User: What surface does this nanobody cover on its target, an L,D-transpeptidase family protein from Streptomyces?

Target sequence: MTEPPPVLLRPKDGSVPLGWEAIRVARFYGLQVLTRLNPPGTVVIDPVGQAVYLFVALGATGQWPPLPEQGRLTVTTSVDLPPASRRTPPGTYWLVPPSRGAIRLTNADALRKALADLLPEWTGGLR

Starting nanobody sequence: DVQLVESGGGLVNPGGSLRLSCAASGRDFSKRIMGWFRQAPGKEREFVVAIVLEYAIPDAVSLEGRFTISRDNAKNTVYLQINSLRPEDTAVYYCASDGRFSGRDFTDPDGVGYWGQGTLVTVSS

A model of the two together, with the target as the first chain:
Amino acid sequence: MTEPPPVLLRPKDGSVPLGWEAIRVARFYGLQVLTRLNPPGTVVIDPVGQAVYLFVALGATGQWPPLPEQGRLTVTTSVDLPPASRRTPPGTYWLVPPSRGAIRLTNADALRKALADLLPEWTGGLR
Amino acid sequence: DVQLVESGGGLVNPGGSLRLSCAASGRDFSKRIMGWFRQAPGKEREFVVAIVLEYAIPDAVSLEGRFTISRDNAKNTVYLQINSLRPEDTAVYYCASDGRFSGRDFTDPDGVGYWGQGTLVTVSS
């Protein structure tokens, strides 16, 4: 119900494992989903791939329905994070930057609902 | 319906600056994707920059930081600050807003829901 805690981009002493997974979606849908989140967490844009990455707590998508092909929606833990100061292309950059060196997570249930509104084939593709 | 009215265009010397304004009508302005396109003589309309919530989405490296978008939600207005103007920036500048879900990227003119009438910027030699 509350927002998940921030996840450090790089643990200072290496003692804390990576605590996020990323939702990759085509940029059109990713930008539209931002207007449905209040607020969004950290966001990365990949201009070459025309995609957006949003970050949720690791394991938070385990209850999601099977992902649709619509929107090229995928879940990954493999993201080339841009340098902390990169806010513009070329290459990947932070649209919504991390805060004080930590990725701010988006609530996974809110993200799922927002994406489902934009991707009508998601719920209809369960069979 | 959304109506968009641009202003602030004109004739300017190279190296000069202009601030374009776009007054928008309608509800939920703060939640809309707003942006600017331009059309040079003989060219197709091309994306310049957009703003989603408070976050700008620039055209890639071609802008070199010379174009800055901002919005004032209290005034339902979006701005385009253009610095270090060059003759190649001569164009009609259009304010744009998203509309009903179209399935097309906002950076594609066909993905835009609403257009203003445009304001002409001329950069003299």

Reply: It covers a helical stretch that mixes charged, polar and hydrophobic side chains, together with neighbouring strands and proline-rich loops. Every structure and outcome here is computed, and none rests on a binding measurement.

User: What does L53Y do in the binder's CDR2?

Reply: That candidate comes out behind in the prediction. Leu53 rests against the target's Pro40. Tyrosine keeps that contact and adds hydrogen bonds to the target backbone at Leu34 and Leu37, while binder Ile33 reaches target Thr35. These gains do not explain the setback. The starting design remains the template, meaning the best design so far.

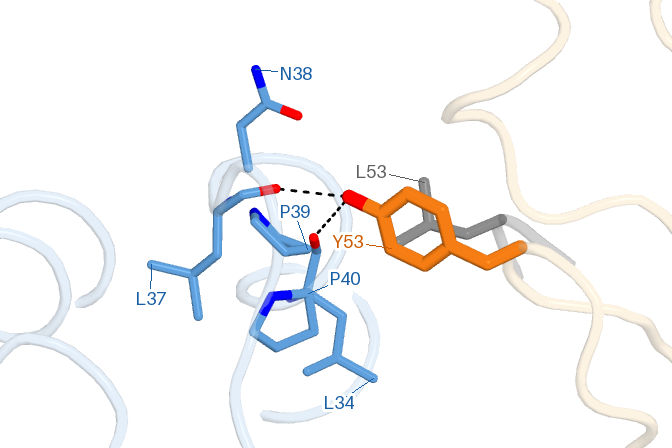
L53Y, with the old side chain in gray, the new one in orange, and target residues including Leu34, Leu37 and Pro40 in blue. Dashes in these pictures mark polar contacts in a single prediction; the text goes by what most predictions agree on, which may be fewer bonds.

User: And G103V, in CDR3?

Reply: The prediction puts it behind the template. Glycine and valine both just graze the target's Phe28, so the larger residue gains no real packing. The contacts leave the cost unexplained.

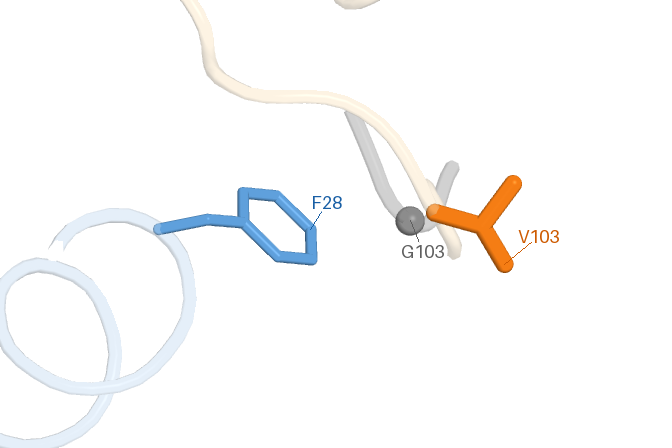
G103V beside the target's Phe28.

User: How does V52Y fare in CDR2?

Reply: It comes out far behind. Val52 sits against the target's Leu34, and with tyrosine there the binder cannot be placed reliably. A large ring may not fit where a compact side chain meets the helix, though that is an inference.

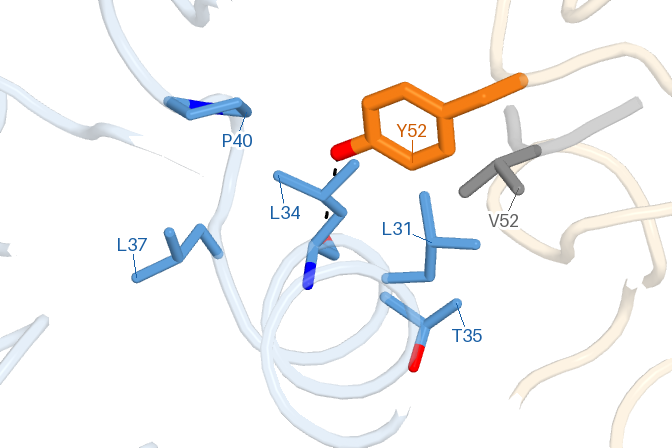
V52Y among target residues including Leu31, Leu34 and Thr35.

User: What about D105V in CDR3?

Reply: This candidate also falls far behind in the prediction. Asp105 forms a salt bridge with the target's Arg27 and leans on its Phe28. The valine version yields no trustworthy arrangement of the complex, plausibly because it removes the negative charge that pairs with the arginine.

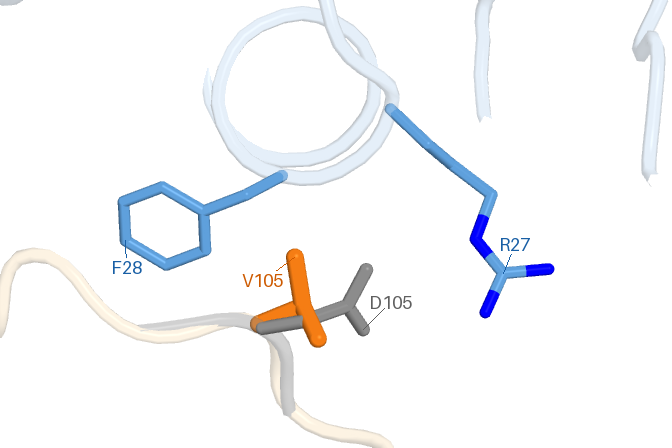
D105V laid onto the earlier design's pose, with the target's Arg27 and Phe28.

User: What happens with I57L in CDR2?

Reply: It comes out ahead and becomes the template. Both side chains lie against the target's Leu31 and Leu95, a hydrophobic patch suited to either. Leucine branches farther from the backbone than isoleucine, but the unchanged partners give no clear reason for the gain.

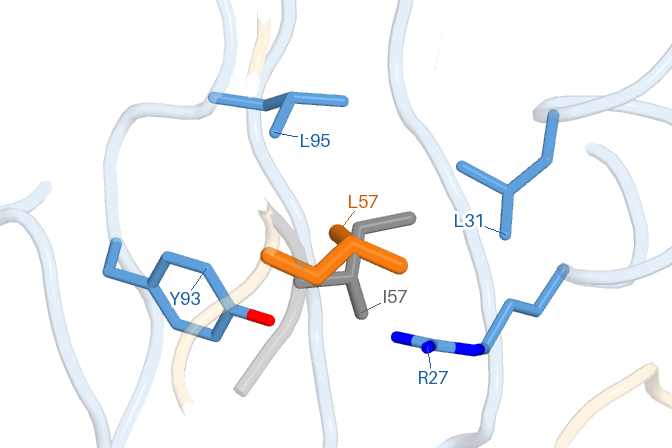
I57L with the target's Arg27, Leu31, Tyr93 and Leu95.

User: How does G103H in CDR3 compare?

Reply: It comes out about level, so the template keeps glycine. Gly103 brushes the target's Phe28 and Tyr29, while histidine brushes only Phe28. Its ring finds no firm hold on those aromatic side chains.

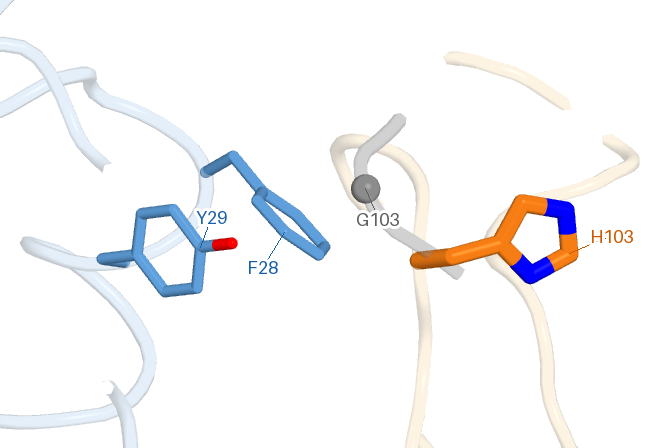
G103H near the target's Phe28 and Tyr29.

User: And P58H, in CDR2?

Reply: The prediction places it far ahead, and it joins I57L in the template. Pro58 lies against the target's Thr88, Pro89 and Tyr93. Histidine keeps those partners and adds a backbone hydrogen bond to Tyr93. Proline lacks an amide hydrogen and restricts the backbone, so replacing it may free the loop to make that bond.

The interface also shifts elsewhere. Binder Leu57 trades target Leu95 for Ile45, binder Ala60 meets target Pro47, and binder Thr107 gains a hydrogen bond to target Arg27.

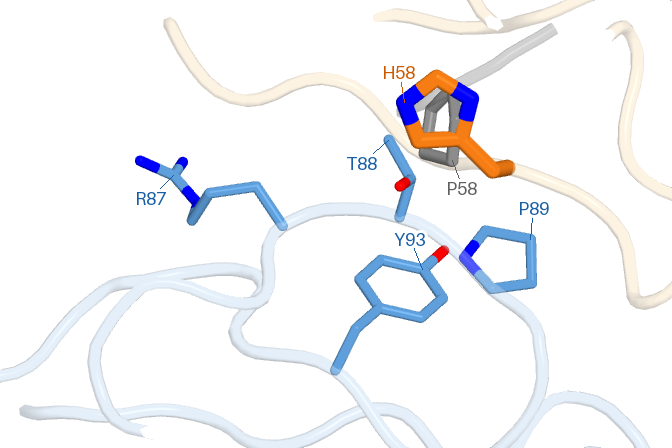
P58H with the target's Arg87, Thr88, Pro89 and Tyr93.

User: What does L53K do in the same loop?

Reply: It roughly ties with the template and is not carried forward. Leu53 now contacts the target's Leu34, Thr35 and Pro40. Lysine's long hydrocarbon stem suits the retained contacts with Leu34 and Thr35, and Pro40 gives way to hydrogen bonds with target Asn38 and the backbone of target Leu37. Binder Asp59 also gains a salt bridge to target Arg27, and binder Phe101 meets target Leu118, all without a net predicted benefit.

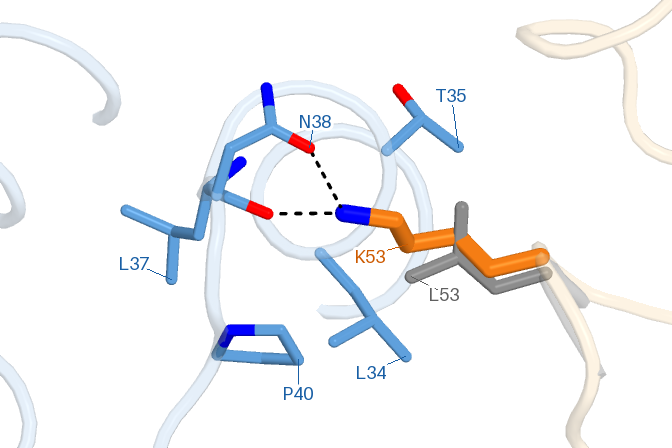
L53K with the target's Leu34, Thr35, Leu37, Asn38 and Pro40.

User: What about K31N in CDR1?

Reply: The prediction hardly moves, and Lys31 stays. Lysine and asparagine each only skim the target's Thr35, which suggests that the positive charge contributes little here.

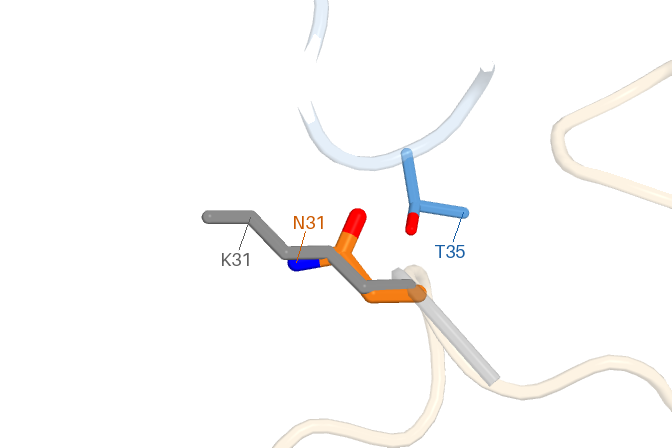
K31N beside the target's Thr35.

User: How does D105M fare in CDR3?

Reply: It lands far behind the template. Methionine lies along the target's Arg27, Phe28 and Leu31, but cannot make aspartate's salt bridge to Arg27. Binder Thr107 loses its hydrogen bond to that arginine too, and binder Leu53 comes away from target Leu34 and Thr35. Taken with D105V, this suggests that hydrophobic packing is a poor substitute for the charge pair.

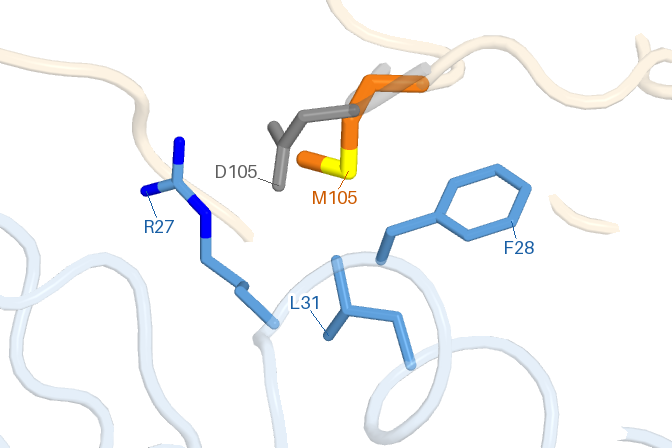
D105M with the target's Arg27, Phe28 and Leu31.

User: And L57Y, in CDR2?

Reply: That one comes out behind in the prediction. Tyrosine retains leucine's contacts with the target's Leu31 and Ile45, and both touches and hydrogen-bonds to target Arg27. Binder Asp59 gains a salt bridge to the same arginine. The added contacts do not account for the result, though a bulky ring with a polar tip may suit this patch less well than an aliphatic side chain.

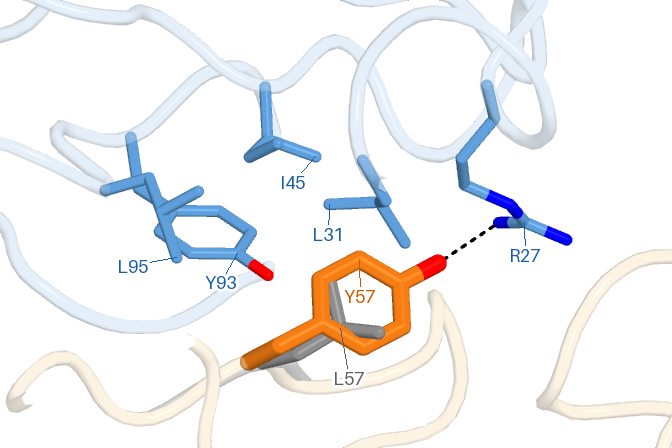
L57Y among target residues including Arg27, Leu31 and Ile45.

User: What happens with K31V in CDR1?

Reply: It comes out about even, leaving the template unchanged. Lysine grazes the target's Thr35, and valine grazes its Thr35 and Asn38, while binder Leu53 loses contact with target Leu34. As with asparagine, the position behaves like a tolerant spot on the rim.

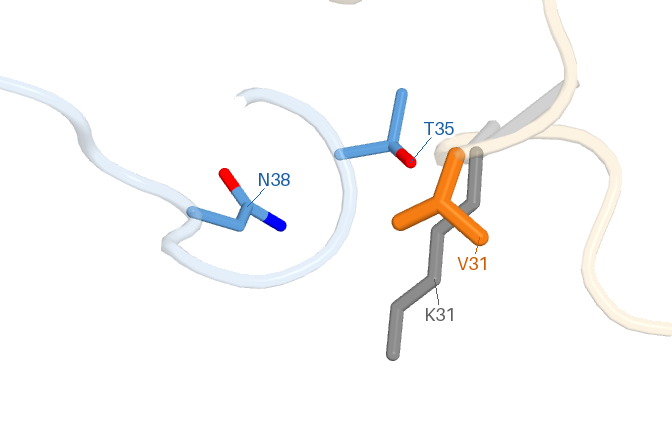
K31V near the target's Thr35 and Asn38.

User: How does L53I in CDR2 compare?

Reply: The candidate falls behind the template. Isoleucine keeps the target's Leu34 and Pro40 but lacks leucine's contact with Thr35. Branching next to the backbone may fit this site less well. With tyrosine also behind and lysine level, shape and flexibility seem to matter more than hydrophobicity alone.

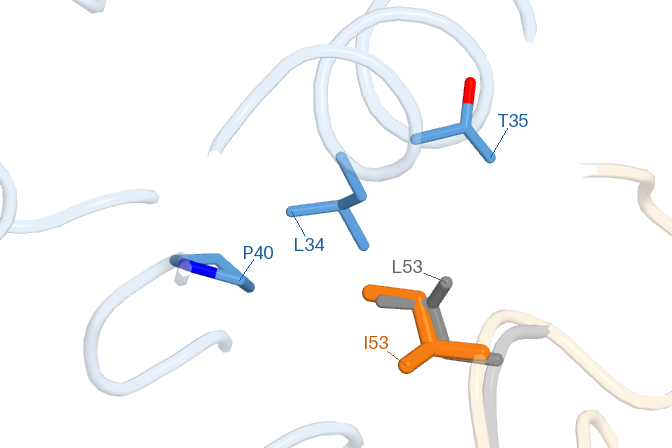
L53I with the target's Leu34, Thr35 and Pro40.

User: What about H58R, also in CDR2?

Reply: The two come out about level, so His58 stays. Arginine preserves the contacts with the target's Thr88 and Pro89 and the backbone hydrogen bond to its Tyr93. It gives up packing against Tyr93, and binder Leu53 loses target Leu34. This supports the idea that the earlier gain owes more to the backbone bond than to histidine's ring.

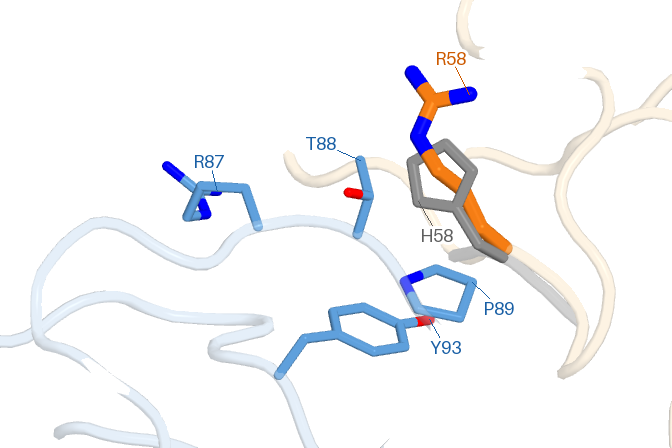
H58R with the target's Arg87, Thr88, Pro89 and Tyr93.

User: What does G99N do in CDR3?

Reply: It comes out ahead in the prediction and is added to the template. Gly99 has no consistent contact with the target, and asparagine only brushes the target's Phe28. However, binder Asp98 gains a hydrogen bond to target Gln32, and binder Asp105 settles against target Gln50. The benefit may be indirect, with a less flexible residue helping the loop position its other side chains.

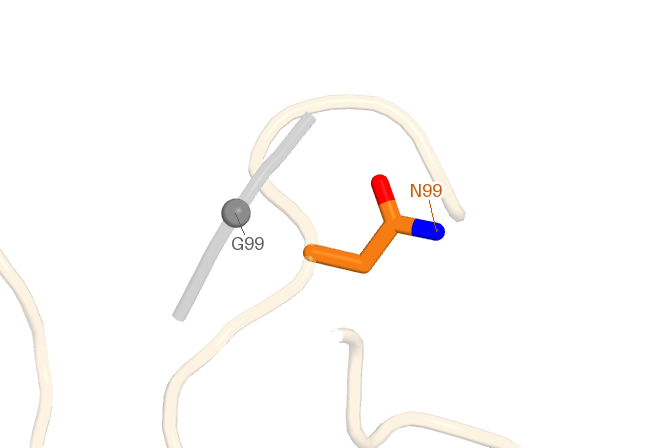
G99N, with no target residue close enough to be drawn.

User: And R104Q, in the same loop?

Reply: The prediction is essentially unchanged, and Arg104 is retained. Either side chain makes only glancing contact with the target's Phe28. Binder Asp105 loses its packing against target Arg27, at no evident cost.

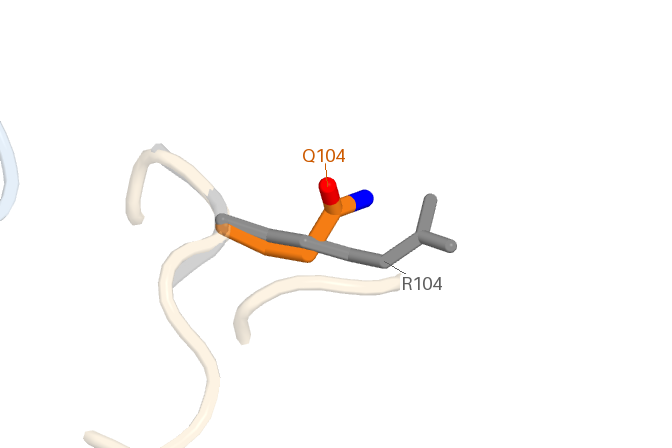
R104Q, with no target residue near enough to appear.

User: How does L57I fare in CDR2?

Reply: It comes out roughly even, and the template keeps leucine. Isoleucine holds on to the target's Leu31 but not its Ile45. Target Gln32 loses its hydrogen bond with binder Asp98 and gains a backbone hydrogen bond from binder Arg100. Packing is also lost between binder Val52 and target Leu31, and between binder Asp105 and target Arg27. Since this reverses I57L without a clear penalty, leucine's earlier advantage appears to depend on the surrounding sequence.

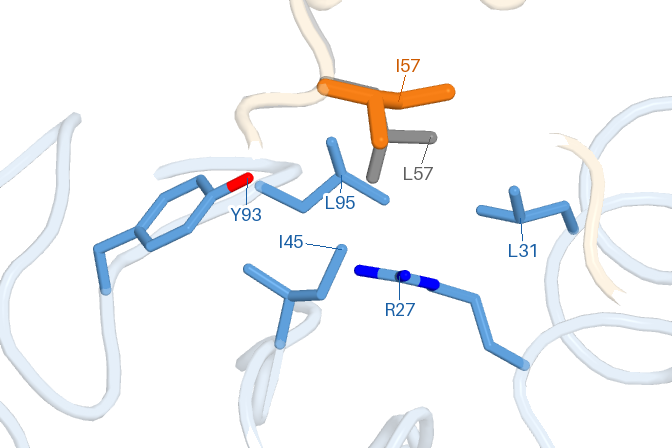
L57I among target residues including Leu31, Ile45 and Leu95.

User: Which design is best overall?

Reply: The one carrying I57L/P58H/G99N. It comes out far ahead of the starting nanobody in the prediction, and its interface is modelled with confidence.

Final sequence: DVQLVESGGGLVNPGGSLRLSCAASGRDFSKRIMGWFRQAPGKEREFVVAIVLEYALHDAVSLEGRFTISRDNAKNTVYLQINSLRPEDTAVYYCASDNRFSGRDFTDPDGVGYWGQGTLVTVSS

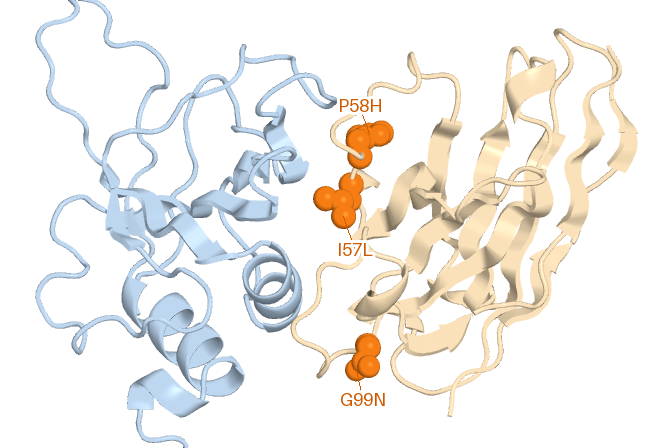
The whole final complex, with the target in pale blue, the binder in pale orange and the I57L/P58H/G99N side chains as orange spheres.

User: What does this target want from a binder?

Reply: The predictions favor a charged anchor in CDR3 beside a well-fitted, largely hydrophobic CDR2. Binder Asp105 pairs with target Arg27, supported by a hydrogen bond from binder Thr107. Asparagine at binder position 99 seems to help indirectly, accompanying a bond between binder Asp98 and target Gln32.

In CDR2, they favor a compact valine at 52 against target Leu31, and leucine at 53 against target Leu34 and Thr35, with lysine tolerated. Position 57 suits leucine, or isoleucine in the final setting, against target Leu31. Position 58 does best with histidine or arginine, both of which allow a backbone hydrogen bond to target Tyr93. Binder Tyr55 covers target Leu95, Val96 and Pro97, though no edit tests it. Binder positions 31 and 104 tolerate the replacements tried.

On the binder, the predictions argue against hydrophobic replacements for Asp105, tyrosine at 52, 53 or 57, isoleucine at 53, proline at 58 and valine at 103. They favor keeping the salt bridge and matching the shape of the surface over simply adding contacts.